Scientist: How does an antibody grip a site that mixes positively charged arginines with nonpolar side chains? The target is a methylated-DNA-[protein]-cysteine S-methyltransferase DNA binding domain-containing protein from Actinomycetota.

Target sequence: MTPEEYTEAVLRMVERIPSGRVMTYGAIADALADESGRNSARRVGTIMARHGGGVPWHRVVGAGGRLPPGHENEARRRLTAEGVPFRGDRVAPSAIN

Starting antibody Fv: VH: EVQLVESGAEVKKPGSSVKVSCKASGDNFEDLALSWVRQAPGQGLEWMGGIIIFENETNYAQKFQGRVTITADESTSTAYMELSSLRSEDTAVYYCARLELLAHAGGKGGAYLDVWGQGTTVTVSS VL: QSALTQPASVSGSLGQSVTISCTGSSSNIGRYGFVSWYQQHPGKAPNLMIYDTKRASGVSNRFSGSKSGNTASLTISGLQAEDEADYYCSSLAGPIDLVFGGGTKLTVL

Colleague: Every structure and outcome here comes from computation, not measurement. Binder residues carry HC or LC for heavy or light chain, numbered sequentially along each; unprefixed residues are the target's. Each variant is built on the reference, the best design so far, and compared with it.

Scientist: Is HC F54→Q/HC G109→K deleterious to binding?

Colleague: Yes, severely so in the prediction. HC F54, in CDR-H2, lies against R43, T46 and I47, while HC G109 only grazes H71. The variant cannot be placed reliably. Losing the ring may matter, but the lysine could also contribute.

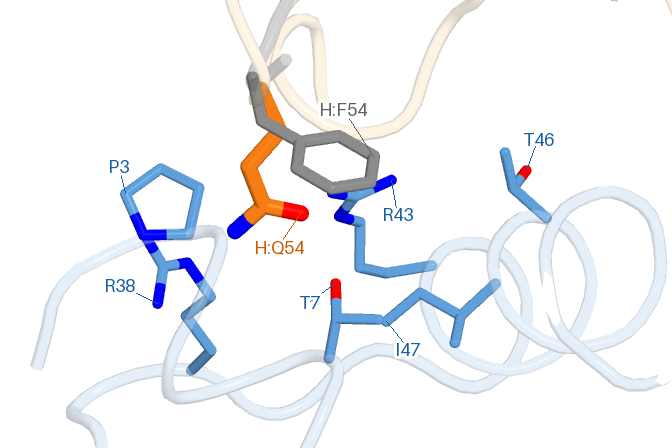
HC F54→Q near R43, T46 and I47, with the old side chain gray, the new one orange and target residues blue. Throughout, dashed lines are the polar contacts of just the one model drawn; the text counts only contacts that most of the models share.

Scientist: I need a binder at least as good as the reference. Does HC E55→Y/HC L102→I clear that bar?

Colleague: Yes, it is predicted to surpass it, and becomes the reference. HC 55 trades a salt bridge with R50 and a hydrogen bond to H51 for packing against P3 and H51 and a hydrogen bond to T7. Neighboring HC F54 gains P3 and Y6 but leaves T46. HC 102 contacts P69 either way, so the tyrosine looks influential, though this pair cannot establish that.

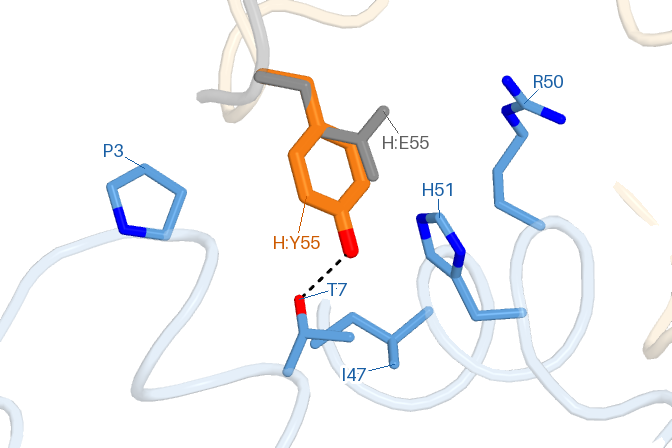
HC E55→Y with P3, T7, R50 and H51.

Scientist: Should HC Y55→N be avoided?

Colleague: Yes, predicted binding drops. Asparagine keeps P3 but loses H51 and the T7 hydrogen bond. This lone mutation suggests that tyrosine's reach matters, with a ring for packing and a hydroxyl at its tip.

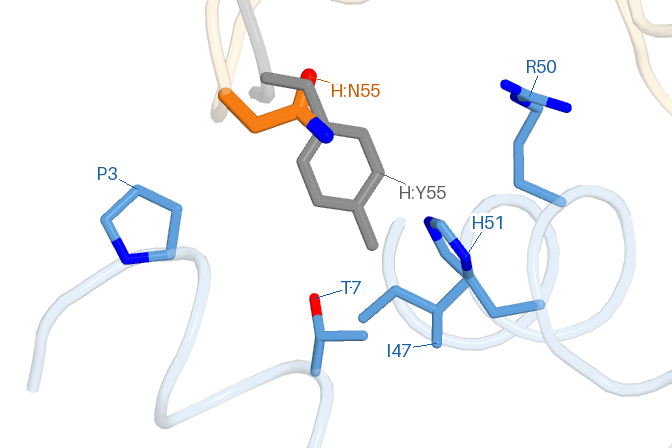
HC Y55→N with P3, T7 and H51.

Scientist: Could HC I102→F/LC D52→S strengthen binding?

Colleague: No, it is expected to weaken it. The larger residue at HC 102, in CDR-H3, still meets only P69. Serine in CDR-L2 removes a negative charge near E72 but gives up a hydrogen bond to the G70 backbone. HC A103 also loses its backbone bond to H71, and these losses may outweigh any relief.

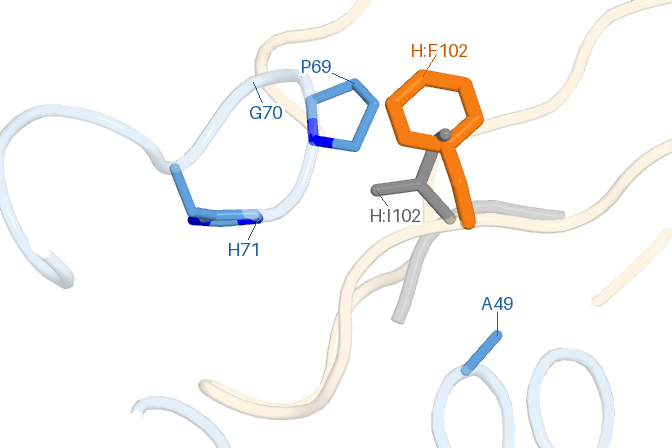
HC I102→F near P69, G70 and H71.

Scientist: Is HC F54→I/HC A103→S harmful?

Colleague: Yes, computed binding is far worse, and the antibody sits differently. HC 54 moves from P3, Y6 and R43 to Y25, A41 and P69, while HC 103 leaves M48 and H71 for E72, N73 and R76. Neither mutation can be blamed alone.

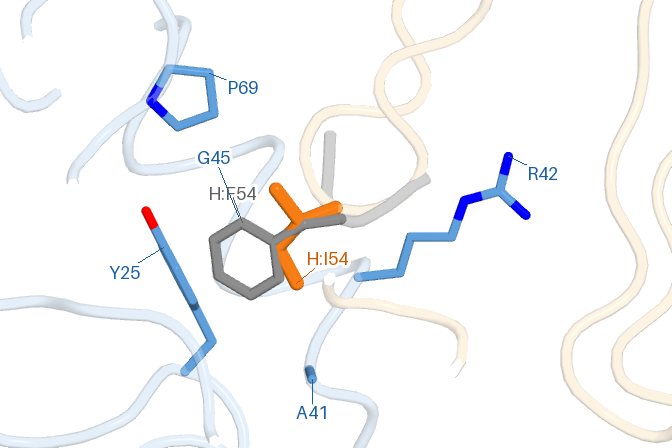
HC F54→I near Y25, A41 and P69, with the old binder laid onto the new pose.

Scientist: Does HC D31→K at least match the reference?

Colleague: No, it is predicted to fall far short. This CDR-H1 aspartate hydrogen-bonds to S40 and forms a salt bridge with R43. Lysine leaves no dependable pose, probably because it brings positive charge to an already positive patch.

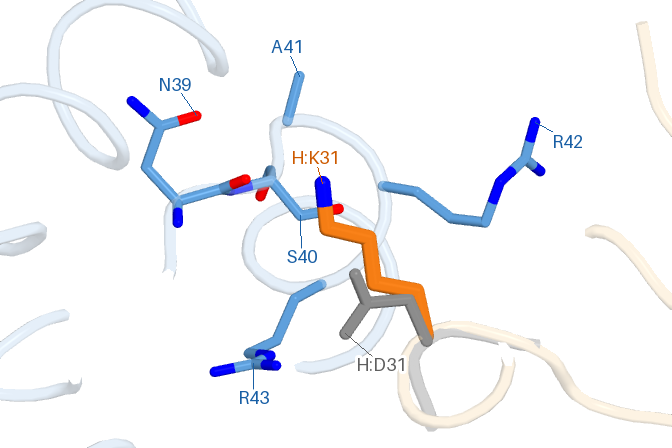
HC D31→K near S40, R42 and R43, overlaid on the earlier pose.

Scientist: Should I steer clear of HC N28→P/HC Y55→D?

Colleague: Yes, modelled binding declines. HC 28 loses only a glancing contact with R38, although proline could alter its loop. Aspartate at HC 55 hardly reaches P3 and loses T7 and H51, echoing the similarly short asparagine.

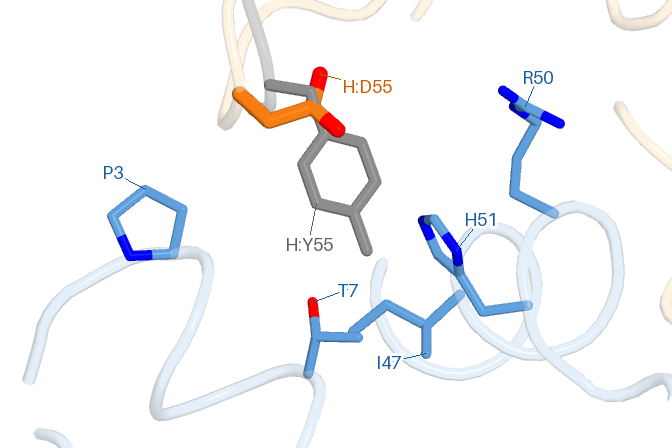
HC Y55→D with P3, T7 and H51.

Scientist: Could HC Y55→L/HC H104→L tighten the grip?

Colleague: No, the prediction is weaker binding. Leucine at HC 55 merely brushes tyrosine's partners, so being hydrophobic seems insufficient. HC 104 also loses a backbone hydrogen bond with M48 and packing against A49, and now just skims G53.

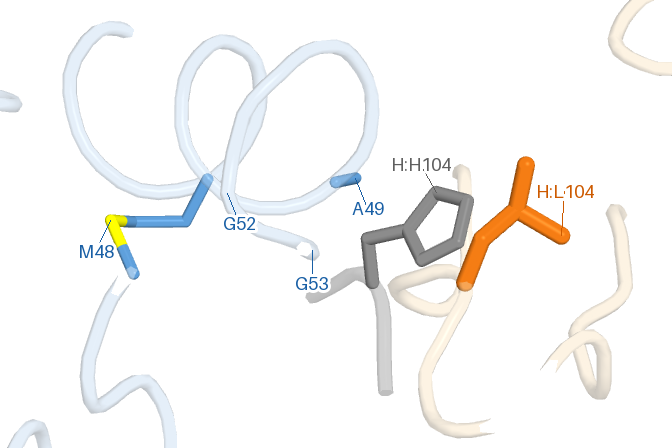
HC H104→L with M48, A49 and G53.

Scientist: Does HC E57→Y/HC A103→L damage binding?

Colleague: Yes, the predicted loss is large. HC E57 pairs with R50, and HC A103 rests against M48 with its backbone bonded to H71. No trustworthy pose emerges, so the missing charge and a poor leucine fit both remain possible causes.

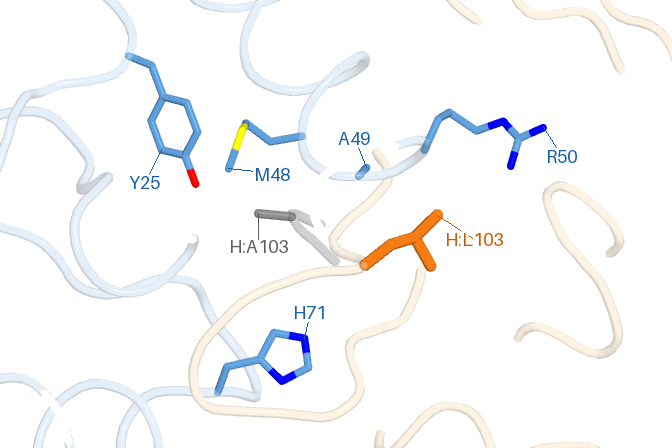
HC A103→L near M48, A49 and H71, overlaid on the earlier pose.

Scientist: Does HC L101→K meet the reference's standard?

Colleague: No, its computed binding is far below it. This CDR-H3 leucine lies against R50, and arginine has a hydrocarbon stretch suited to such packing. Lysine plausibly introduces repulsion, though the resulting pose is too uncertain to show it.

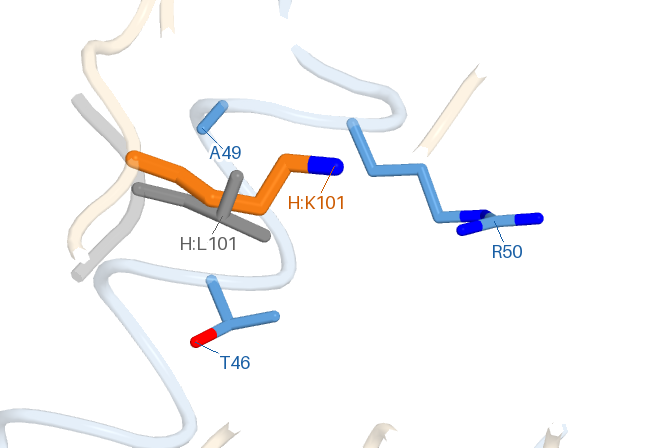
HC L101→K with T46, A49 and R50.

Scientist: Should HC A103→I be avoided?

Colleague: No, it boosts predicted binding and becomes the reference. Isoleucine keeps M48 and the backbone hydrogen bond to H71 while adding A49. The fuller nonpolar packing apparently outweighs losses elsewhere, including the salt bridge between HC E30 and R38.

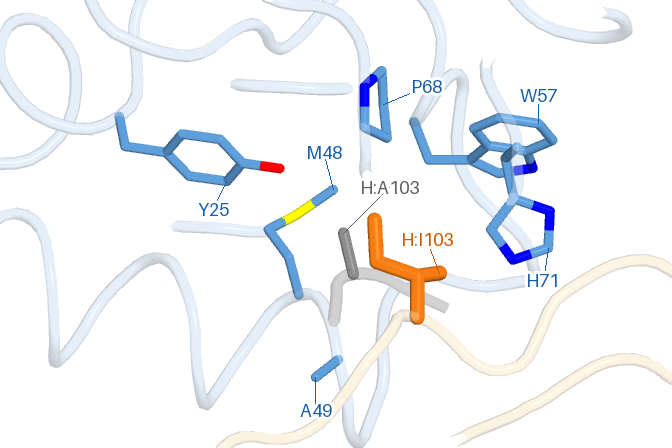
HC A103→I with M48, A49, W57 and H71.

Scientist: Could HC H104→Y/LC F34→T improve binding?

Colleague: No, it is expected to stay about level, so the reference stands. HC 104 exchanges its backbone hydrogen bond, now with A49, for faint contacts with A49 and G53. LC 34 has no steady partner either way. Gains elsewhere may compensate: HC E30 regains R38, and HC K108 bonds to the G70 backbone.

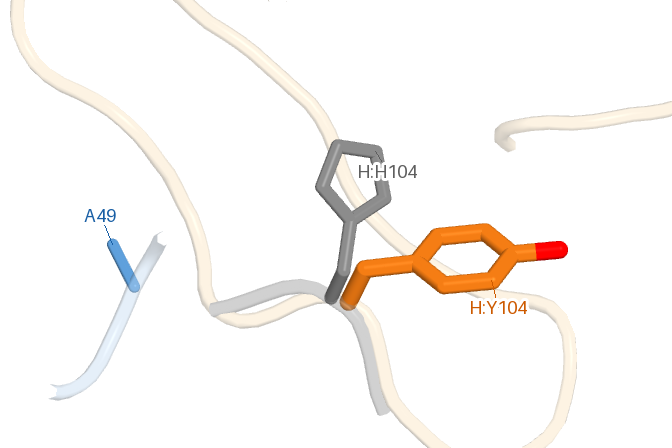
HC H104→Y beside A49.

Scientist: Is HC R98→Y/HC I103→F deleterious?

Colleague: Yes, strongly, according to the prediction. Yet tyrosine in CDR-H3 replaces a like-charge encounter with R42 by a hydrogen bond. Phenylalanine loses A49 but keeps M48 and the backbone bond, and lies against W57 and H71. The contacts do not explain so large a drop.

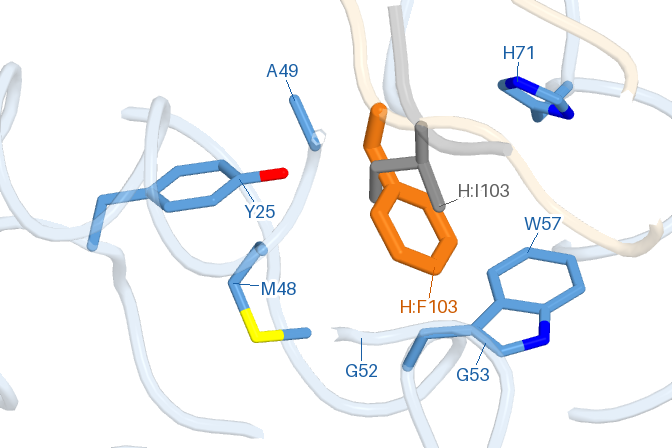
HC I103→F with M48, A49, W57 and H71.

Scientist: Is HC D27→Q/HC I103→Q at least as good as the reference?

Colleague: No, it is predicted to be much worse. HC 27, in CDR-H1, still touches R42 but forfeits its salt bridge. Glutamine at HC 103 only skims M48 and A49 and loses the H71 hydrogen bond. Both charge pairing and nonpolar fit may suffer.

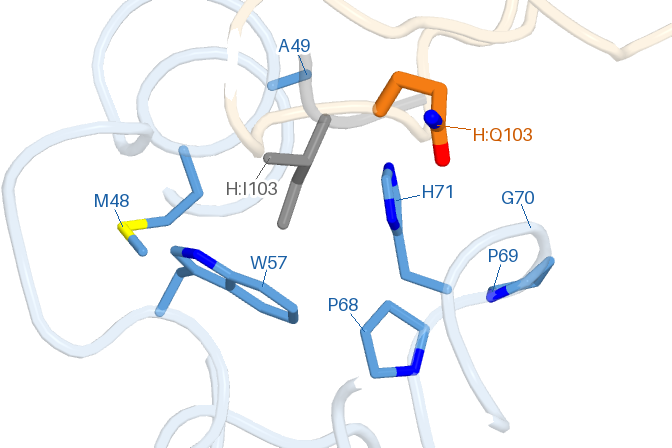
HC I103→Q with M48, A49, P69 and H71.

Scientist: Is HC Y55→E/HC I103→P one to avoid?

Colleague: Yes, modelled binding falls. Glutamate recovers its bonds to R50 and H51 but abandons P3 and T7, and HC E57 loses its own bridge to R50, so there may be little net gain in charge pairing. Proline retains M48 and H71 but gives up A49.

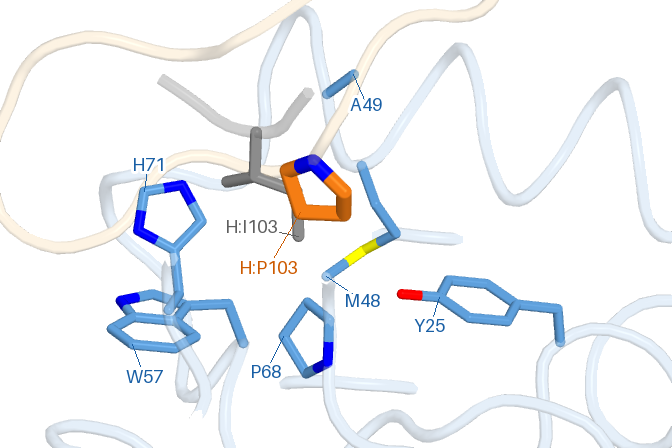
HC I103→P with M48, A49 and H71.

Scientist: Could HC F54→R/HC R98→K raise affinity?

Colleague: No, predicted affinity falls sharply, with no credible pose. Arginine replaces a ring nestled among P3, Y6, R43 and I47, and might repel R43. Lysine at HC 98 preserves the positive charge that sat near R42. Their effects cannot be separated.

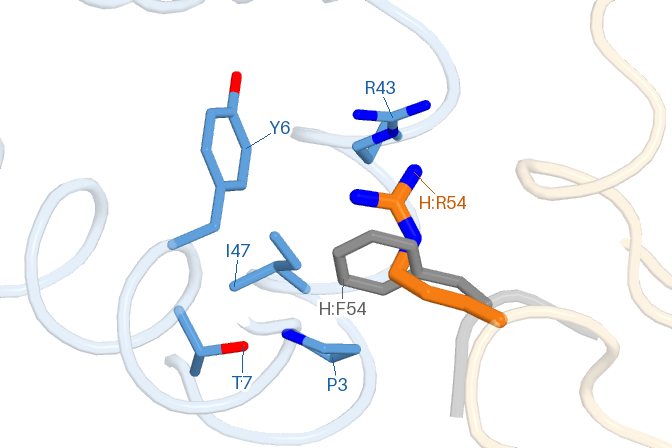
HC F54→R near P3, Y6, R43 and I47, overlaid on the earlier pose.

Scientist: Does HC R98→L/HC E100→D hurt binding?

Colleague: No, it is predicted to help, and becomes the reference. Leucine scarcely contacts R42 but removes the like charge beside it, while the shorter aspartate keeps the R42 salt bridge. HC L32 now meets R42, HC I103 reaches W57, and HC K108 bonds to the G70 backbone. Reduced repulsion is plausible, but the tyrosine variant also removes that charge and fares badly, so credit stays with the pair.

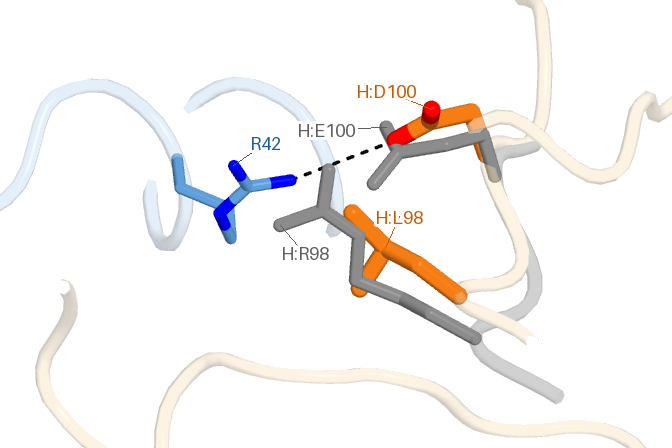
HC R98→L/HC E100→D around R42.

Scientist: Which design comes out best overall?

Colleague: The one carrying HC E55→Y/HC R98→L/HC E100→D/HC L102→I/HC A103→I. Its predicted binding is far better than the start's, and its interface is modelled with confidence.

Final sequence: VH: EVQLVESGAEVKKPGSSVKVSCKASGDNFEDLALSWVRQAPGQGLEWMGGIIIFYNETNYAQKFQGRVTITADESTSTAYMELSSLRSEDTAVYYCALLDLIIHAGGKGGAYLDVWGQGTTVTVSS VL: QSALTQPASVSGSLGQSVTISCTGSSSNIGRYGFVSWYQQHPGKAPNLMIYDTKRASGVSNRFSGSKSGNTASLTISGLQAEDEADYYCSSLAGPIDLVFGGGTKLTVL

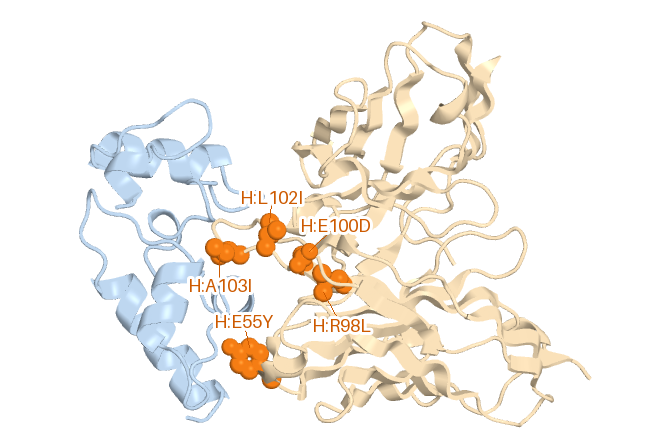
The final complex, with the target pale blue, the binder pale orange and side chains that differ from the start as orange spheres.

Scientist: So what does this target want from a binder?

Colleague: The predictions favor acidic side chains facing its arginines: HC D27 and HC D100 at R42, HC E30 and HC D31 at R43, and HC E57 at R50. They also favor aromatics in CDR-H2, with HC F54 against P3, Y6, R43 and I47, and HC Y55 spanning P3, T7 and H51. CDR-H3 supplies aliphatic packing through HC L101 on R50, HC I102 on P69, and HC I103 on M48, A49 and W57, its backbone bonded to H71.

Single mutations give the clearest support to HC D31, HC Y55, HC L101 and HC I103; the rest leans on pairs and contacts. The predictions argue against adding positive charge beside the arginines, replacing the CDR-H2 rings, or assuming that any bulky side chain can stand in for isoleucine at HC 103.